# Nanobody substitutions against a Flavobacterium zinc ribbon protein

The target is a putative zinc ribbon domain-containing protein from Flavobacterium.

Target sequence: MENKILCQSCGMPLDTEAVKGTEKNGLKNNEYCKYCYENGAFKDSNMNLDEMRNNVKNQMKKLELHENAIQKAVNILPMLKRWKS

Starting nanobody, numbered sequentially along the chain: QVQLVESGGGMVQPGGSLRLSCAASGFVWLLYRDSWVRRAPGKGPEWVSYISDDGSSTDYADSVKGRFTISRDNAKNTLYLQMNSLKPEDTALYYCARTTTVFAGISKTIWGQGTQVTVSS

Backbone model:
């Protein structure tokens, strides 16, 4: 059984190389997705947790996902590495 | 609103070719994996082909290998199925499907309405 590895910023699964973010030298990052992390840095370093909650919520609503699924995704965000402090 | 719209179906003689298109709209920010699925008259759905989000990985049902080619153009947000050497048994309603696994590993599959392919003399 494989553990699903999630982006430690937004919770997006990192299940393919194409979804992974990059370090400054171009190597794939195994902790963050390409929508959050590129060239060794977060694409929006000023984003706070509430803004990420809203972003996740809005993207899931565009896919017409059920409210229970949306709440589950939003609720894991505080436990991710980027937001634990 | 997310939407998939298929086109390119029609009537063709055995041995002919068709190119199906699937135009995607409303899909921003998320990575997607795309498939073609077909439904022949009186039969259940049959998976035809798969392509990864960047186009680097593809797979095909044995019944279509060597004859069909899946591709995508991410700049145009469009999925294609090139169908060569068509046979009567390829007659079906062809659907594109887009699967995403999003935040917290939650999966969603979006389907188009289908385009009819008919292969007969």
């Amino acid at each position: 059984m494989e553990n699903k590895i999630l982006c430690q910023s937004c919770g997006m699964p990192l299940d393919t190389e194409a979804v992974k973010g990059t370090e400054k030298n171009g190597l794939k990052n195994n902790e963050y997705c390409k929508y959050c992390y590129e060239n060794g840095a977060f694409k929006d370093s000023n984003m706070n947790l509430d803004e990420m909650r809203n972003n996740v919520k809005n993207q899931m609503k565009k896919l017409e996902l059920h409210e229970n699924a949306i709440q589950k995704a939003v609720n894991i965000l505080p436990m991710l590495k980027r937001w634990k402090s | 609103q997310v939407q998939l719209v298929e086109s390119g179906g029609g009537m063709v003689q055995p041995g002919g070719s068709l190119r199906l298109s699937c135009a995607a709209s409303g899909f921003v920010w998320l990575l997607y994996r795309d498939s073609w699925v077909r439904r022949a008259p009186g039969k259940g759905p049959e998976w035809v082909s798969y392509i990864s989000d960047d186009g680097s990985s593809t797979d095909y049902a044995d019944s279509v290998k060597g004859r069909f080619t899946i591709s995508r153009d991410n700049a145009k947000n469009t999925l294609y199925l090139q169908m060569n050497s068509l046979k009567p048994e390829d007659t079906a309603l062809y659907y594109c499907a887009r699967t995403t696994t999003v935040f917290a590993g939650i999966s969603k599959t979006i389907w188009g309405q289908g385009t009819q392919v008919t292969v007969s003399s």

Every structure and binding effect described here is computed rather than measured.

## Mutant 1: T100→L, A104→V, K108→W

By the model's reckoning, this mutant binds more weakly than the starting template. In the template's CDR3, T100 meets target L63, K108 meets target L65, and A104 touches target A73 and I76 while hydrogen-bonding to G11, backbone to backbone. The mutant has no reliable pose, leaving the cause open.

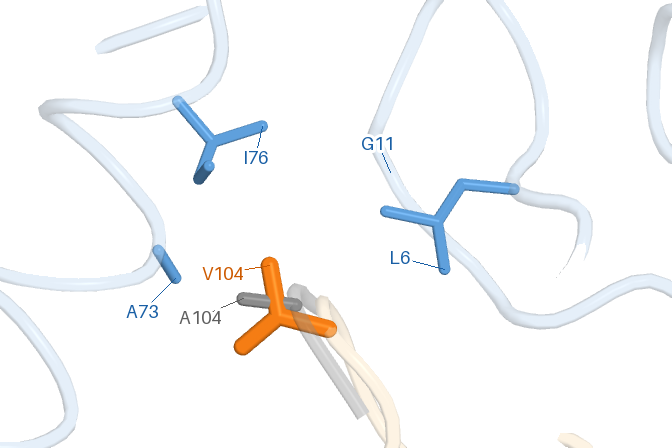
A104→V near target G11, A73 and I76, with the old side chain gray, the new one orange and target residues blue. Only one of the repeated predictions is pictured each time, with dashes for its possible hydrogen bonds; the discussion ignores those that don't recur across predictions.

## Mutant 2: Y32→V, F103→M, A104→T

Predicted engagement with the target fades. Binder Y32 has no steady contact, whereas F103 nestles among target C10, M12, V56, Q59 and M60. Losing that ring may matter, as may branching at position 104, but no trustworthy structure emerges to separate them.

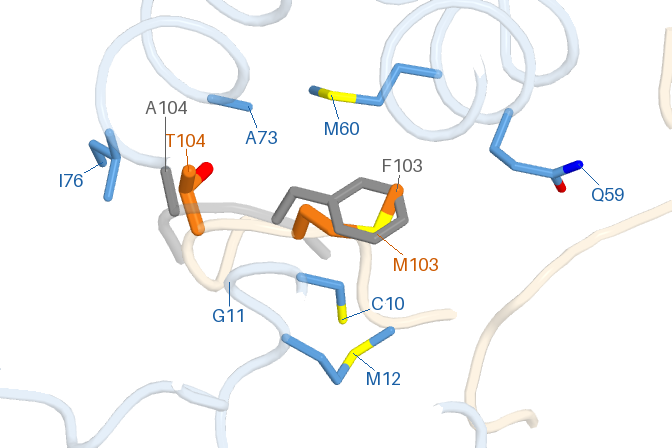
F103→M and A104→T near target C10, M12, M60 and A73.

## Mutant 3: I106→L

This substitution decreases predicted affinity. Binder I106 rests against target L65 and A69, and the mutant cannot be placed confidently. Since leucine is equally large and also hydrophobic, shape probably matters here.

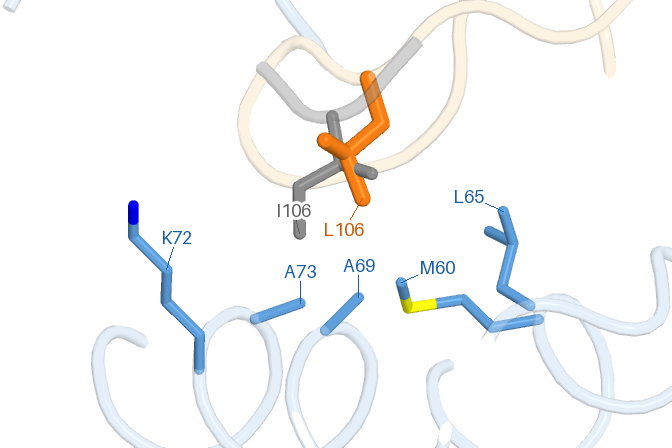
I106→L near target M60, L65 and A69.

## Mutant 4: K108→E

The model rates this mutant a weaker binder than the template. Binder K108 lies against target L65. Glutamate might be repelled by neighboring target E64, though no dependable pose confirms this.

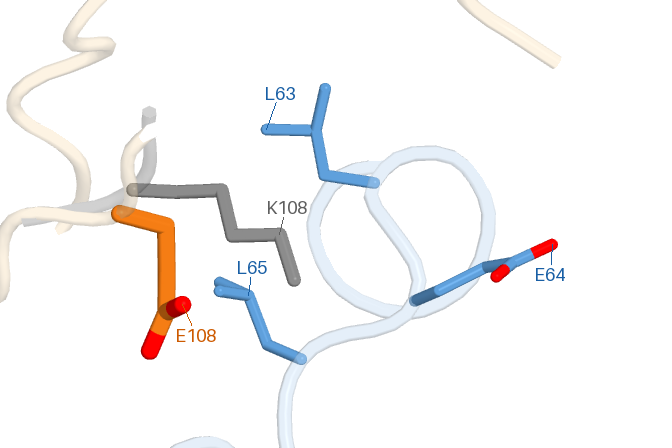
K108→E beside target L63, E64 and L65.

## Mutant 5: T100→V, V102→M

Modelled engagement intensifies, and this mutant becomes the template. Binder V100 keeps threonine's contact with target L63, replacing a hydroxyl with a methyl. Where V102 only grazes the surface, M102 packs against target Q59, M60 and L63. Binder L30 also gains a backbone hydrogen bond to target Y35. Fuller hydrophobic coverage plausibly helps, though neither substitution is tested alone.

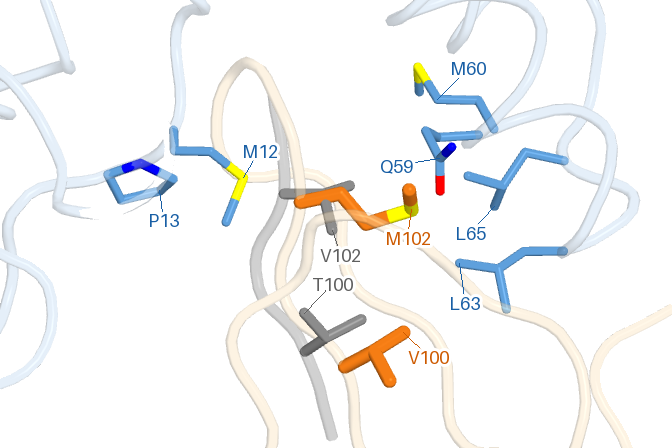
V102→M and T100→V near target Q59, M60 and L63.

## Mutant 6: F103→V

The change lowers computed affinity. Binder F103 spans target loop residues C10 and M12 and helix residues V56, Q59 and M60. Valine is probably too short to bridge them, although the mutant's pose is uncertain.

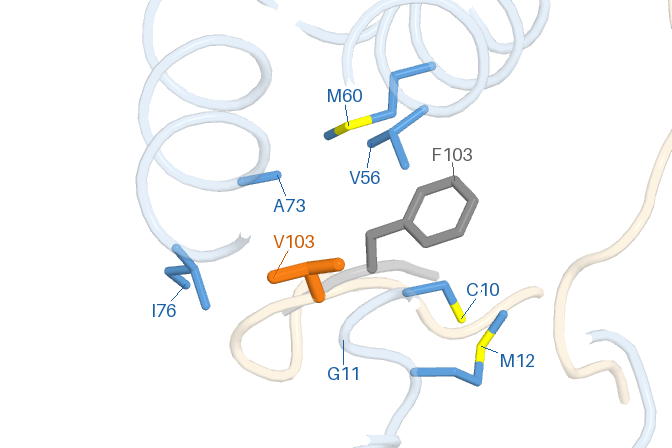
F103→V near target C10, M12, V56 and M60.

## Mutant 7: F27→Q, W29→L, L31→Y

This mutant is predicted to bind less well than the template. In the template's CDR1, F27's backbone hydrogen-bonds to target K62, W29 contacts target C10, Y35, C36 and M52, and L31 contacts target M12 and V19. Shrinking W29 could cost packing, but the new contacts are unresolved.

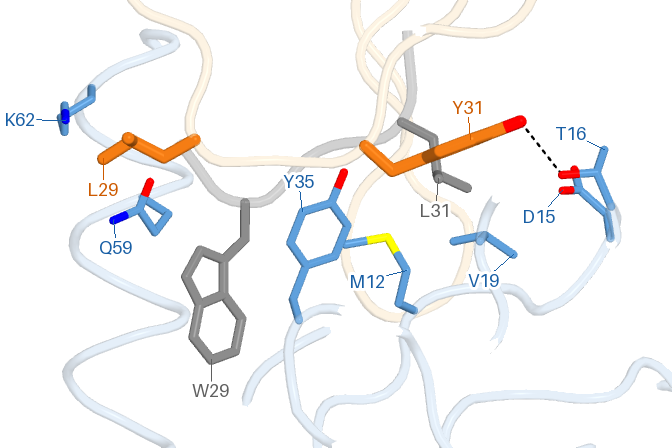
W29→L and L31→Y near target M12, V19, Y35 and Q59.

## Mutant 8: V28→H

Engagement is expected to strengthen, and H28 enters the template. Binder V28 packs against target Q59 and hydrogen-bonds to it through the backbone, whereas H28 merely brushes target Y35. These contacts do not explain the gain.

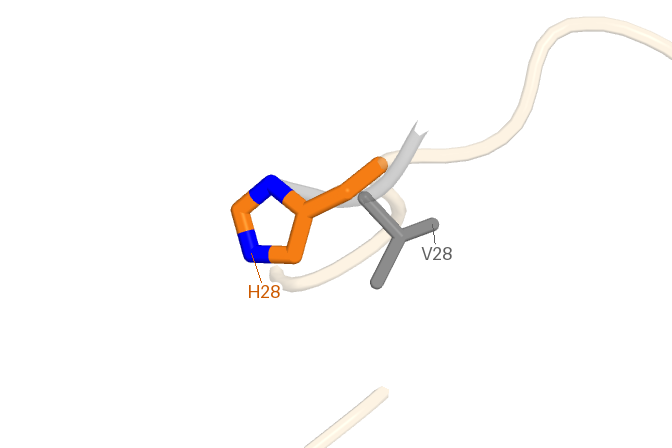
V28→H, with the old binder laid onto the new pose and no target residue close enough to draw.

## Mutant 9: A104→L, S107→Y, K108→S

Together these substitutions raise predicted affinity, and all carry forward. Binder L104 keeps the backbone bond to target G11 and extends its helix packing from A73 and I76 to K72. Y107, like serine, only skims target L65. Position 108 stays against L65, while its hydrogen bond moves from the target backbone at E64 to L63.

Elsewhere, binder H28 gains a hydrogen bond to target Q59, and binder L31 and M102 reach target T16 and L65, respectively. Binder V2 leaves target L63. The benefit may be shared among the substitutions.

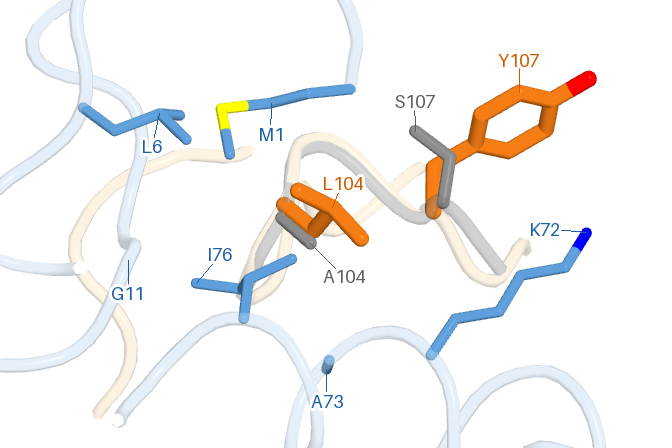
A104→L and S107→Y, with target G11, K72, A73 and I76.

## Mutant 10: S108→K

By the model's estimate, restoring lysine makes a weaker binder, so S108 stays. Both residues touch target L65 and hydrogen-bond to L63's backbone. Serine's advantage may be indirect: with lysine, binder H28 loses its bond to target Q59 and binder L30 leaves target V19 and K34, despite added packing by binder V2 and W29.

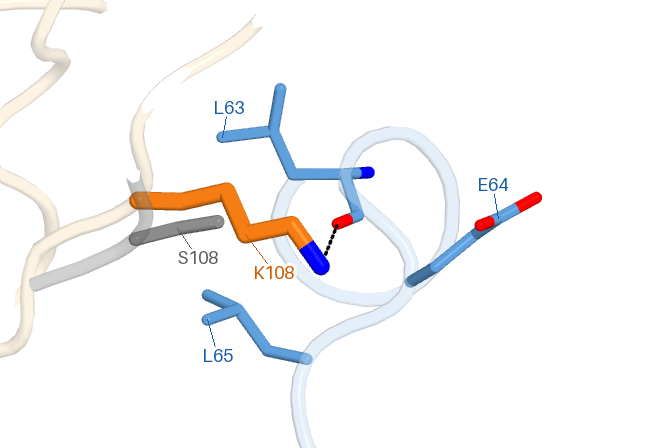
S108→K beside target L63, E64 and L65.

## Mutant 11: H28→Y, W29→F, I106→K

Computed engagement fades sharply. Template residues H28 and W29 both hydrogen-bond to target Q59, and I106 sits against target M60, L65 and A69. Phenylalanine lacks tryptophan's hydrogen-bond donor, and lysine brings charge to a nonpolar patch. Either could hurt, but no reliable pose is available.

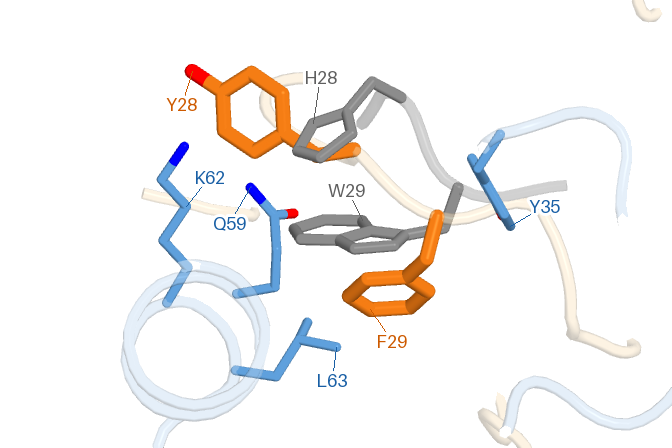
W29→F and H28→Y, laid onto the earlier design's pose, near target Y35, Q59, K62 and L63.

## Mutant 12: H28→T, L31→Y, M102→V

These substitutions reduce modelled affinity. Binder T28 loses histidine's bond to target Q59 and only grazes Y35. At position 31, tyrosine trades target M12 for packing and a hydrogen bond with D15. V102 retains target L63 but gives up Q59, M60 and L65. The losses apparently outweigh the new bond.

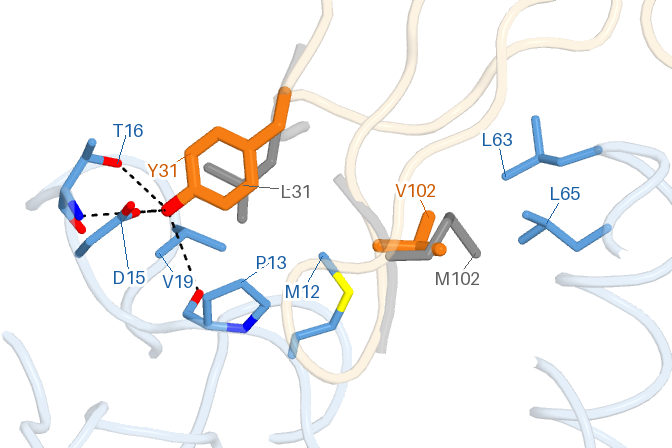
L31→Y and M102→V near target P13, D15, V19 and L63.

## Mutant 13: W29→F, M102→G, L104→H

The model judges this a far weaker binder than the template. Glycine removes the side chain covering target Q59, M60, L63 and L65, histidine brings polarity toward target A73 and I76, and phenylalanine may forfeit W29's bond to target Q59. With the pose unsettled, these explanations remain inferences.

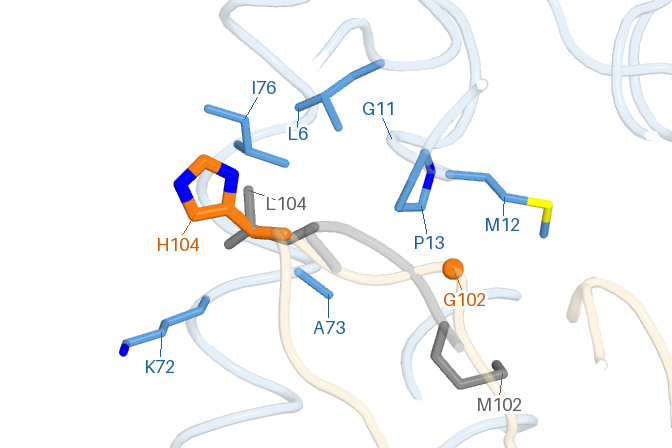
L104→H and M102→G near target G11, M12, A73 and I76.

## Mutant 14: W29→I, Y107→V

Predicted engagement drops steeply. Binder W29 hydrogen-bonds to target Q59 and leans on K62 and L63, whereas I29 simply packs against target Y35 and Q59. V107 loses tyrosine's faint contact with target L65. Binder H28 also loses its Q59 bond, and binder L31 and I106 release target T16 and M60, suggesting a wider loosening.

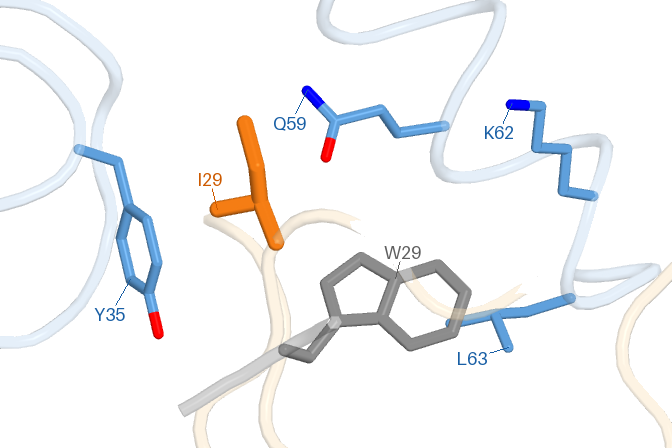
W29→I near target Y35, Q59, K62 and L63.

## Mutant 15: H28→Y, L104→F

This pair greatly decreases computed affinity. Binder F104 keeps the bond to target G11 and, while leaving K72, adds packing with target residues including L6, L77 and L80. However, Y28 scarcely reaches target Q59, and neither it nor binder W29 hydrogen-bonds there. The extra packing seemingly cannot offset a disturbed CDR1, or the larger ring itself shifts the fit.

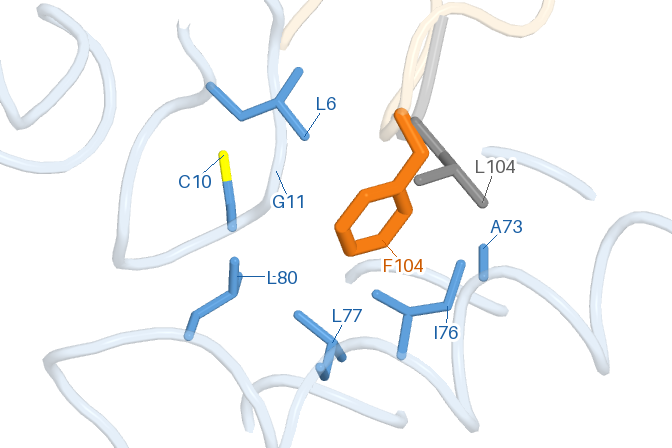
L104→F near target L6, I76, L77 and L80.

## Mutant 16: V100→I, M102→I, L104→Y

As modelled, this mutant binds much more weakly than the template. Binder V100 and M102 share target L63, while L104 lies along target K72, A73 and I76. Added bulk at 100 and 104, or branching at 102, may spoil the fit, but no convincing pose shows which.

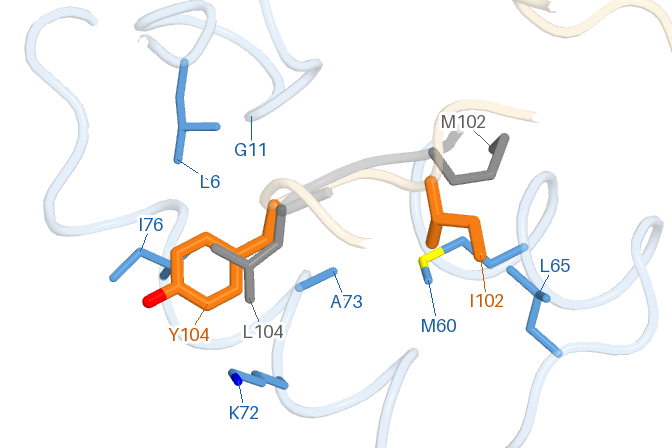
L104→Y and M102→I near target M60, L65, A73 and I76.

## Mutant 17: H28→V, L30→G, L104→A

Engagement is predicted to intensify, and all three substitutions are kept. Binder V28 exchanges the hydrogen bond to target Q59 for packing against K62 and L63. G30 sheds leucine's packing with target V19, K34 and Y35 but keeps its backbone bond to Y35. A104 retains target G11 and A73, releasing K72 and I76.

Binder F27 gains contact with target Y35 and a backbone bond to K62, while binder W29 leaves target K62 and L63 and loses its side-chain bond to Q59. Glycine's flexibility may let CDR1 settle differently, though its effect is not isolated.

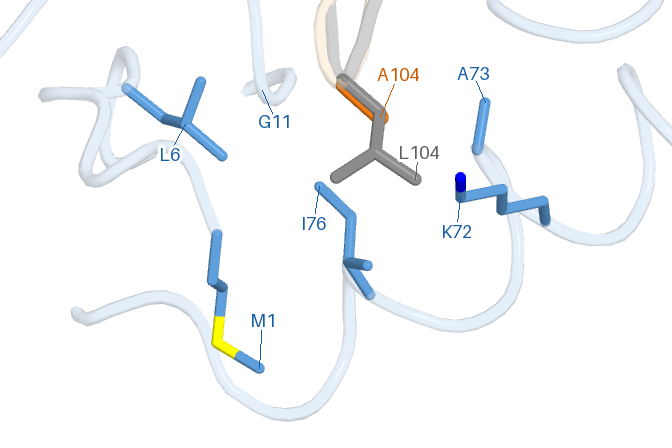
L104→A near target G11, K72, A73 and I76.

## The resulting design

Mutant 17 is the best overall, with far better predicted binding than the start. It differs by L30→G, T100→V, V102→M, S107→Y and K108→S.

Final sequence: QVQLVESGGGMVQPGGSLRLSCAASGFVWGLYRDSWVRRAPGKGPEWVSYISDDGSSTDYADSVKGRFTISRDNAKNTLYLQMNSLKPEDTALYYCARTVTMFAGIYSTIWGQGTQVTVSS

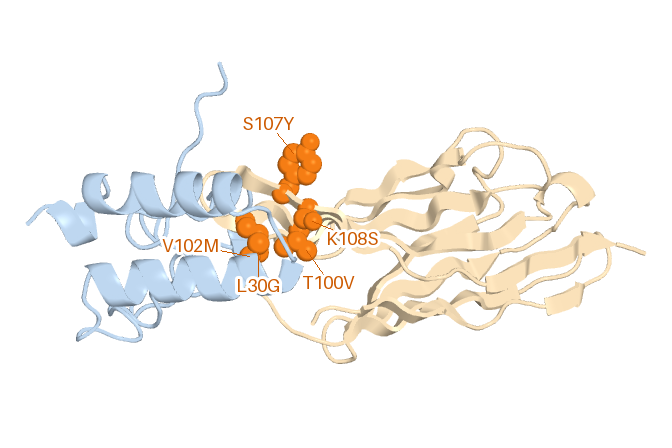
The final complex, with the target pale blue, the binder pale orange and side chains that differ from the start as orange spheres.

## What this target wants

The predictions favor a hydrophobic CDR3 covering target M60, L63 and L65. Single substitutions support aromatic F103 over valine, β-branched I106 over leucine, and small, polar S108 over lysine, which in turn outperforms glutamate. Nonpolar V100 and long, flexible M102 are favored as a pair. Binder position 104 bonds to target G11 through its backbone, and both alanine and leucine appear in improved designs.

In CDR1, the favored arrangement places the large W29 ring against target C10, Y35, C36, N55 and Q59, supported by backbone hydrogen bonds from binder positions 27, 29 and 30. Aliphatic L31 covers target M12 and V19, and positively charged binder R33 forms a salt bridge with target D15.

The predictions discourage replacing W29, shortening M102, or placing charge at 106 or aromatic rings at 104, although each of those changes is tested only alongside others.